Student: The target is a beta/gamma crystallin 'Greek key' domain-containing protein from Conidiobolus coronatus.

Target sequence: MKFILILPTLITSLSSRHLERRADGDTLSLYEHSSYNGREWKFTPRIFCKTLDGDARNQASSAHWRVKAPRNFKVQFYTEDNCRGNMKEWPGDQRYEDQPSNFGADGINDVIKSFRLVQQD

Starting nanobody, numbered sequentially: QVQLQQSGGGLVQAGGSLRLSCAASGRIENIRAMGWFRQAPGKEREFVGGITASSGFITYADSVRGRFTISRDDAKATVYLQMNSLKPEDTAVYYCATDLRVRVGGRLVDEVIWGQGTQVTVSS

Backbone model:
Amino acid sequence: MKFILILPTLITSLSSRHLERRADGDTLSLYEHSSYNGREWKFTPRIFCKTLDGDARNQASSAHWRVKAPRNFKVQFYTEDNCRGNMKEWPGDQRYEDQPSNFGADGINDVIKSFRLVQQD
Amino acid sequence: QVQLQQSGGGLVQAGGSLRLSCAASGRIENIRAMGWFRQAPGKEREFVGGITASSGFITYADSVRGRFTISRDDAKATVYLQMNSLKPEDTAVYYCATDLRVRVGGRLVDEVIWGQGTQVTVSS
Repeated sequence: MKFILILPTLITSLSSRHLERRADGDTLSLYEHSSYNGREWKFTPRIFCKTLDGDARNQASSAHWRVKAPRNFKVQFYTEDNCRGNMKEWPGDQRYEDQPSNFGADGINDVIKSFRLVQQD
Repeated sequence: QVQLQQSGGGLVQAGGSLRLSCAASGRIENIRAMGWFRQAPGKEREFVGGITASSGFITYADSVRGRFTISRDDAKATVYLQMNSLKPEDTAVYYCATDLRVRVGGRLVDEVIWGQGTQVTVSS
């Protein structure tokens, strides 16, 4: 009976934990207005550049994310496609309440065209 | 220069599995990440998943999380995409990609190099 309980389920569980986080672990939201107000556009943070080509393009005034990447990762926002142009960045593990609430103060309000999660060395 | 050679792909029934390979050659020391994108007819190319070169950190699109697995073989400079529990909506041309930092003249620029693409067709 105990052997059935430890059958490949353990191996599958280890593989799942190693390769997958919980569904709500890695998210990034852009907001139309400052202080996380207005329309919300949700993304999964990517290690390749995401060029915004929908409604969120040039519309973001604030952002919130939950990212569980290692400590030397950054979230970067860019003013041109393909992660080019002016850039502002925050630590991926920045405290949730300290994340950018006013892109106007950061000099990139309503001009964000791309973003990425990147490992810095 | 970096060159990418893809292999794998084909036709499979829903619920089946396929494994794609992408081998990098040339100046592979400039690679920051390798990954997979796909493009279905009439749709934009979308990110599937990727792995960083230095730490091996892996990310996936939500649509494939739990079904697709990325791994690498550093000795062969090759990245794999194991696709399980395939659905008809996974039908697309799959592209390998590398994210590079390269010097062009006196400037460092970011550049993405694409593989040739391979068709994956999932029948119901």

Tutor: Everything said here about structure and binding comes from computational predictions, not measurements.

Student: What does S55K do to the nanobody?

Tutor: Predicted binding is sharply reduced. S55, in CDR2, hydrogen-bonds to the target's Q119, and a long, charged lysine may not fit where that small hydroxyl does. The mutant has no reliable pose, so the starting design remains the parent, the best so far, on which each mutant is built.

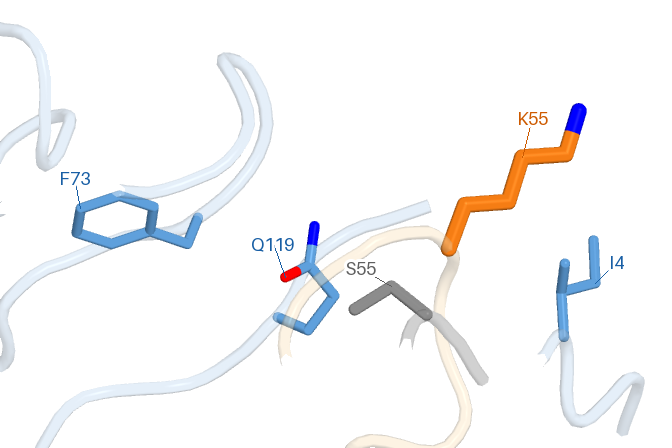
S55K beside the target's F73 and Q119, with the old side chain gray, the new one orange and target residues blue. Throughout, dashed lines are the polar contacts of just the one model drawn; the text follows the consensus of the predictions, so the two can differ.

Student: What about F57R with D99V?

Tutor: This mutant is far less likely to bind, by the model, and is dropped. F57 in CDR2 lies against the target's I47, A69, P70 and F73, while D99 in CDR3 rests on the target's F48. Arginine seems ill suited to that nonpolar patch, but with two edits and no dependable pose, neither can be singled out.

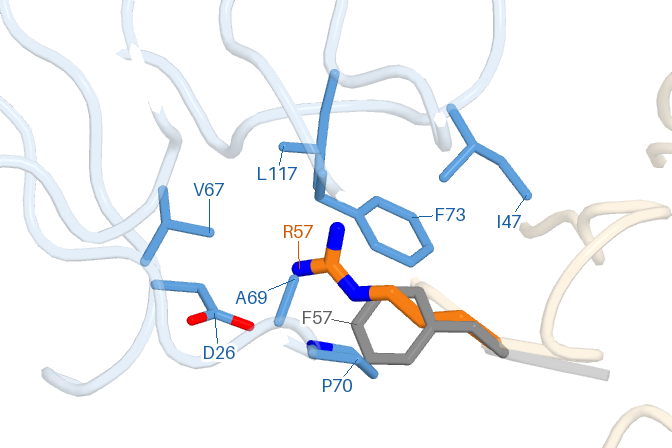
F57R, overlaid on the parent's pose, near the target's I47, A69, P70 and F73.

Student: And F57H alone?

Tutor: It scores far below the parent, and the model cannot place it with confidence. Histidine keeps a ring, but a smaller, more polar one, which suggests that this patch needs phenylalanine's hydrophobic surface. F57 stays.

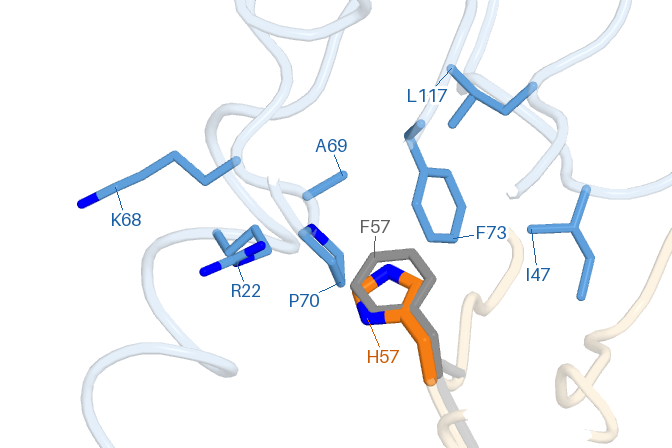
F57H with the target's I47, A69, P70 and F73.

Student: How does D110W fare?

Tutor: Predicted binding is improved, and this becomes the parent. D110 in CDR3 makes a salt bridge with the target's R116 and a backbone hydrogen bond to R84. Tryptophan instead lays its broad ring against R116 and V118, plausibly burying more surface. The pose also shifts: the binder's R32 and R101 no longer sit near the like-charged R116, and its S55 gains a backbone hydrogen bond to the target's Q119.

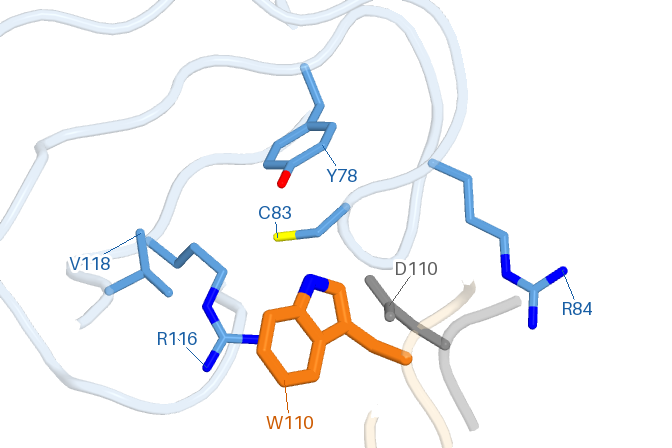
D110W among the target's Y78, R84, R116 and V118.

Student: What happens with I58T?

Tutor: It is predicted to boost binding and is carried forward. Neither side chain at this CDR2 position touches the target consistently. As the pose moves, the binder's T52 gains packing on the target's Q119, and its F57 loses contact with L117. The effect may be indirect, since the contacts do not clearly explain it.

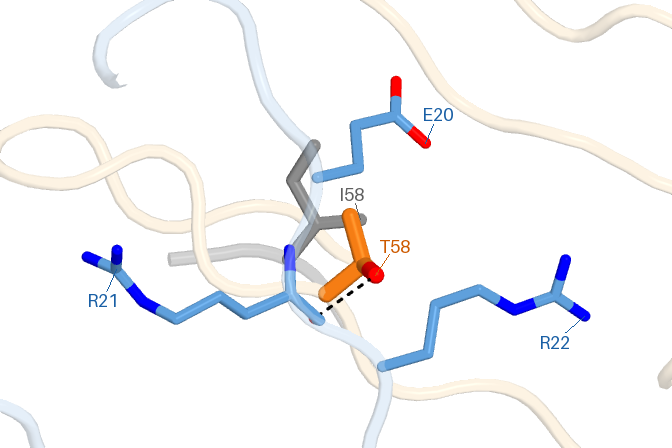
I58T with the target's E20, R21 and R22.

Student: And A33I?

Tutor: Predicted binding is greatly reduced, so alanine stays. A33 in CDR1 touches the target's F48, and isoleucine reaches I47 as well. But the pose shifts, and the binder's W110 loses its packing on the target's V118 and a hydrogen bond it makes to Y78 in the parent. The branched side chain may gain local contact by nudging the rest of the interface out of place.

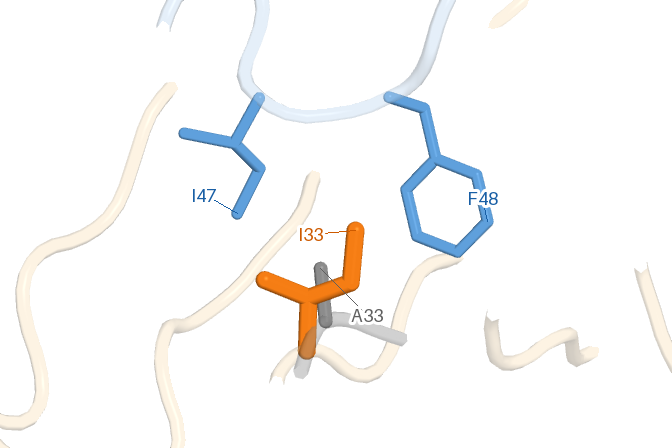
A33I next to the target's I47 and F48.

Student: What do G35L and V112G do together?

Tutor: They are predicted to diminish binding severely, and neither is kept. G35 in CDR1 just grazes the target's F48, and V112 in CDR3 sits against the same ring. Leucine could crowd it while glycine removes support, but no trustworthy pose emerges, and the two effects cannot be separated.

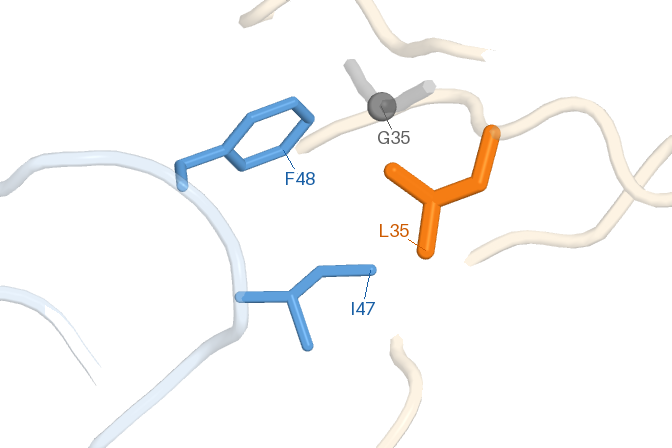
G35L beside the target's I47 and F48.

Student: What about T52V?

Tutor: Predicted binding is essentially unchanged, so the parent keeps threonine. T52 in CDR2 nestles against the target's I47, F73 and Q119, and hydrogen-bonds to Q119. Valine has nearly the same shape and preserves the packing without that bond, so fit appears to matter more here than the hydroxyl.

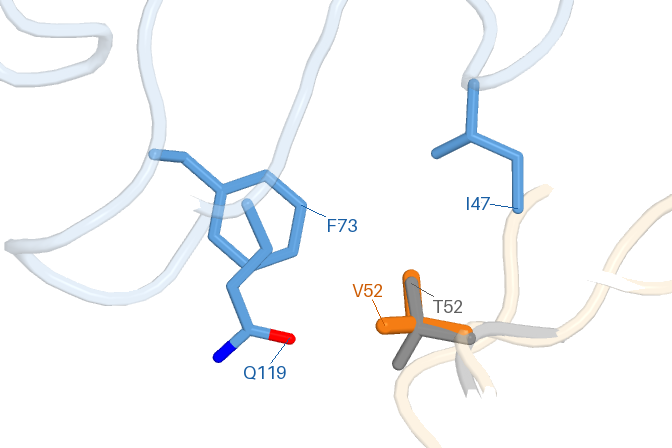
T52V, with the parent overlaid on the new pose, near the target's I47, F73 and Q119.

Student: How do N30S and A33N fare as a pair?

Tutor: The mutant is more likely to bind, by the model, and both edits enter the parent. Position 30 in CDR1 has no lasting target contact before or after. N33 keeps alanine's contact with the target's F48, adds packing on I47 and hydrogen-bonds to the I47 backbone. In the shifted pose, the binder's R32 also bonds to the backbone of the target's Q119. Asparagine's amide is an appealing explanation, though the gain belongs to the pair.

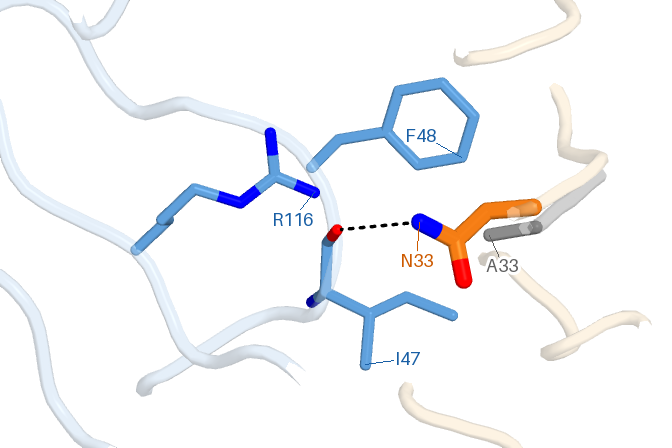
A33N with the target's I47, F48 and R116.

Student: What does W110Y do?

Tutor: It scores below the parent, which keeps tryptophan. W110 covers the target's R116 and V118, hydrogen-bonds to Y78 and makes a backbone hydrogen bond to R84. Tyrosine retains only the R116 packing, and the binder's T59 loses a hydrogen bond to the backbone of the target's I47. A single ring seems too small to span this site.

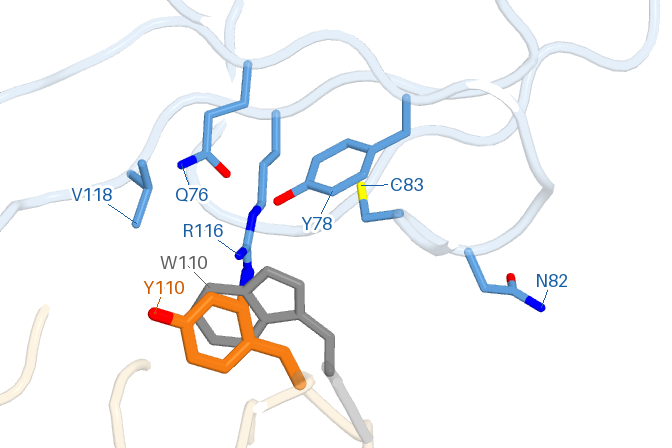
W110Y near the target's Y78, R116 and V118.

Student: And G50D?

Tutor: Predicted binding is drastically reduced, with no reliable pose, and the edit is discarded. G50 in CDR2 only brushes the target's I47 and F48. Aspartate would probably force both bulk and charge into a tight, nonpolar space.

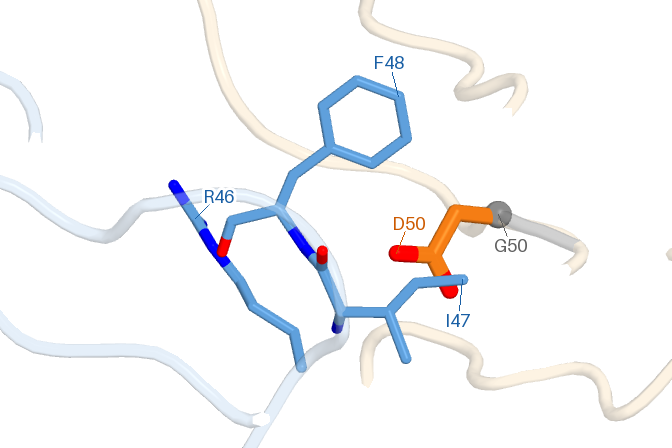
G50D, overlaid on the parent's pose, by the target's R46, I47 and F48.

Student: What about the reversal, W110D?

Tutor: It is predicted to diminish binding, so W110 stays. Aspartate restores the salt bridge with the target's R116 and keeps the backbone bond to R84, but gives up Y78 and V118. The pose shifts, bringing the binder's R32 back near R116 and breaking the bonds from R32 and T59 to the target's backbone. Broad packing appears to be worth more here than the charge pair.

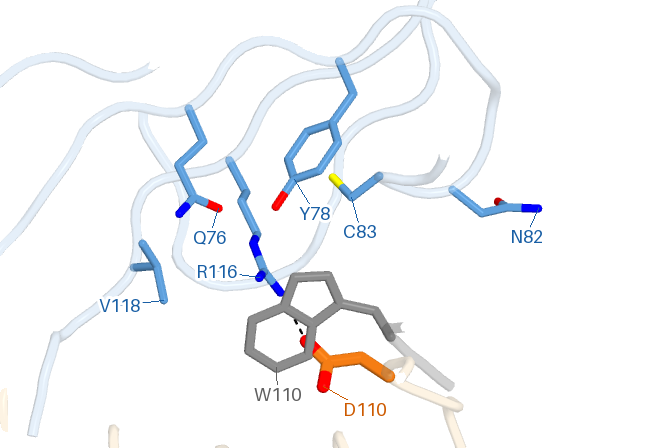
W110D with the target's Y78, R116 and V118.

Student: What happens with G50K plus S54P?

Tutor: The mutant scores far below the parent and is set aside, with no convincing pose. Lysine may crowd the target's I47 and F48, as suspected for aspartate. Proline removes the CDR2 serine that hydrogen-bonds to the target's Q119, and it constrains the loop. Either edit could be responsible.

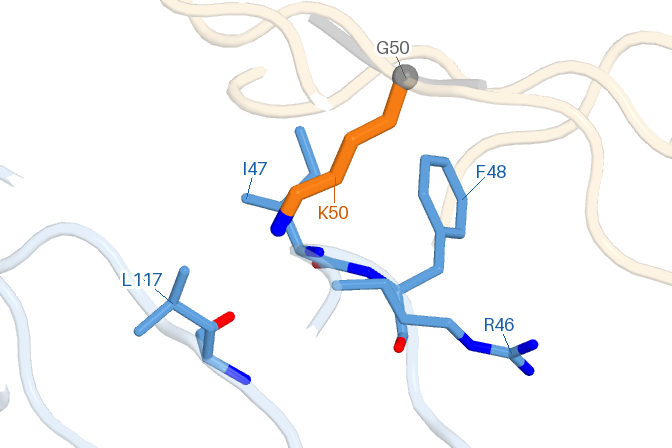
G50K, overlaid on the parent's pose, near the target's R46, I47 and F48.

Student: How about D99T?

Tutor: It is much less likely to bind, by the model, so aspartate remains. In this parent, D99 both rests on the target's F48 and forms a salt bridge with R116. Neutral threonine loses the bridge and hardly reaches F48. The binder's T59 also lets go of the target's R46 and I47, and its D62 loses a hydrogen bond to T44, suggesting that D99 steadies the wider interface.

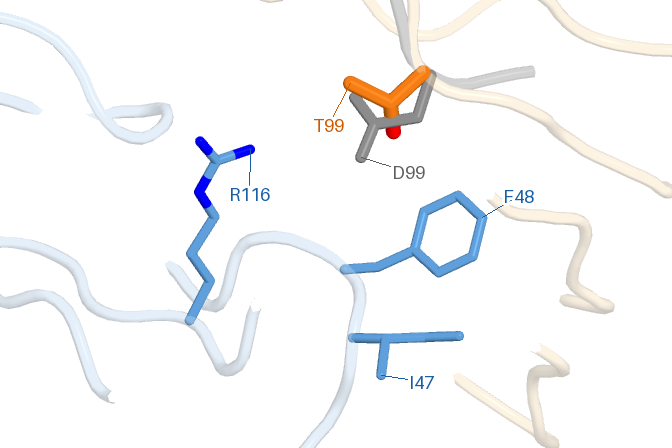
D99T beside the target's F48 and R116.

Student: And G35R with T52A?

Tutor: Predicted binding is heavily reduced, and neither edit is kept. Arginine puts a long, charged chain where glycine skims the target's F48, while alanine removes much of the shape that threonine and valine both present to the target's I47, F73 and Q119. The pose is too uncertain to apportion the loss.

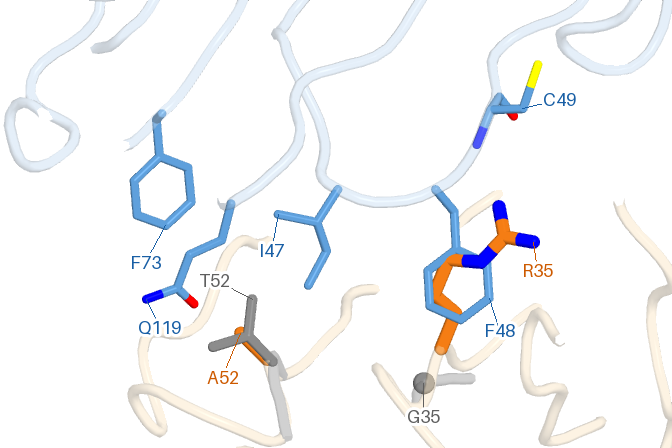
T52A and G35R, overlaid on the parent's pose, with the target's I47, F48, F73 and Q119.

Student: What does N33T do?

Tutor: It scores far below the parent, so asparagine stays. Threonine still touches the target's I47 and F48, but both position 33 and the binder's T59 lose their hydrogen bonds to the I47 backbone. Those bonds may not be the whole story, since alanine is tolerated earlier without one. Threonine and isoleucine both branch close to the backbone, a shape that may fit poorly here.

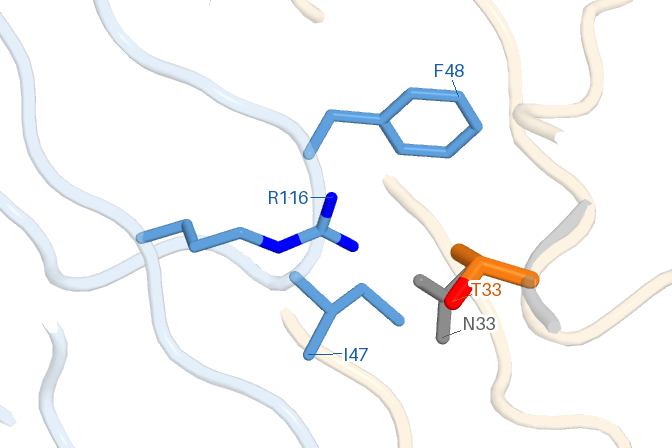
N33T, with the parent overlaid on the new pose, near the target's I47, F48 and R116.

Student: Which design is best overall?

Tutor: The one carrying N30S, A33N, I58T and D110W. It is far more likely to bind than the start, by the model, and its interface is predicted with confidence.

Its sequence: QVQLQQSGGGLVQAGGSLRLSCAASGRIESIRNMGWFRQAPGKEREFVGGITASSGFTTYADSVRGRFTISRDDAKATVYLQMNSLKPEDTAVYYCATDLRVRVGGRLVWEVIWGQGTQVTVSS

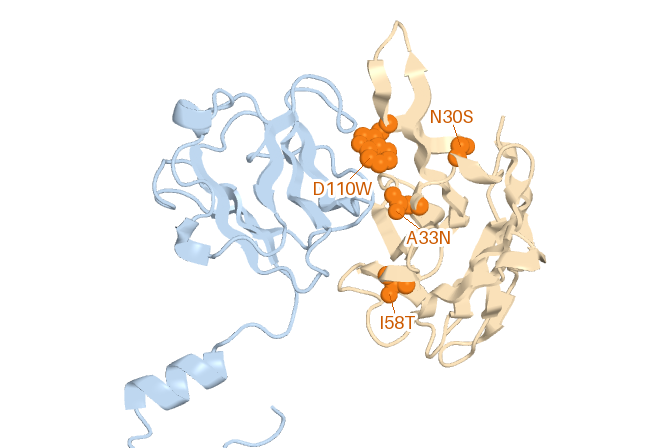
The whole final complex, with the target pale blue, the binder pale orange and the side chains that differ from the start as orange spheres.

Student: So what does this target want from a binder?

Tutor: The predictions favor a close fit around the target's I47 and F48. The binder's F37, F47, A97 and D99 surround F48, while N33 and T59 hydrogen-bond to the I47 backbone. Glycine at binder positions 35 and 50 probably leaves necessary room, though position 35 is only varied alongside other edits.

In CDR2, they favor phenylalanine at 57 for the target's A69, P70 and F73, threonine or valine at 52, and small hydrogen-bonding side chains at 54 and 55 for the target's Q119. In CDR3, they favor aspartate at 99 to pair with the target's R116, and tryptophan at 110 to reach Y78, R116 and V118. Threonine at 58 is preferred to isoleucine for reasons that remain unclear.

The predictions argue against isoleucine or threonine at 33, bulk or charge at 50, lysine at 55, polar replacements at 57, losing the acid at 99 and shrinking the side chain at 110.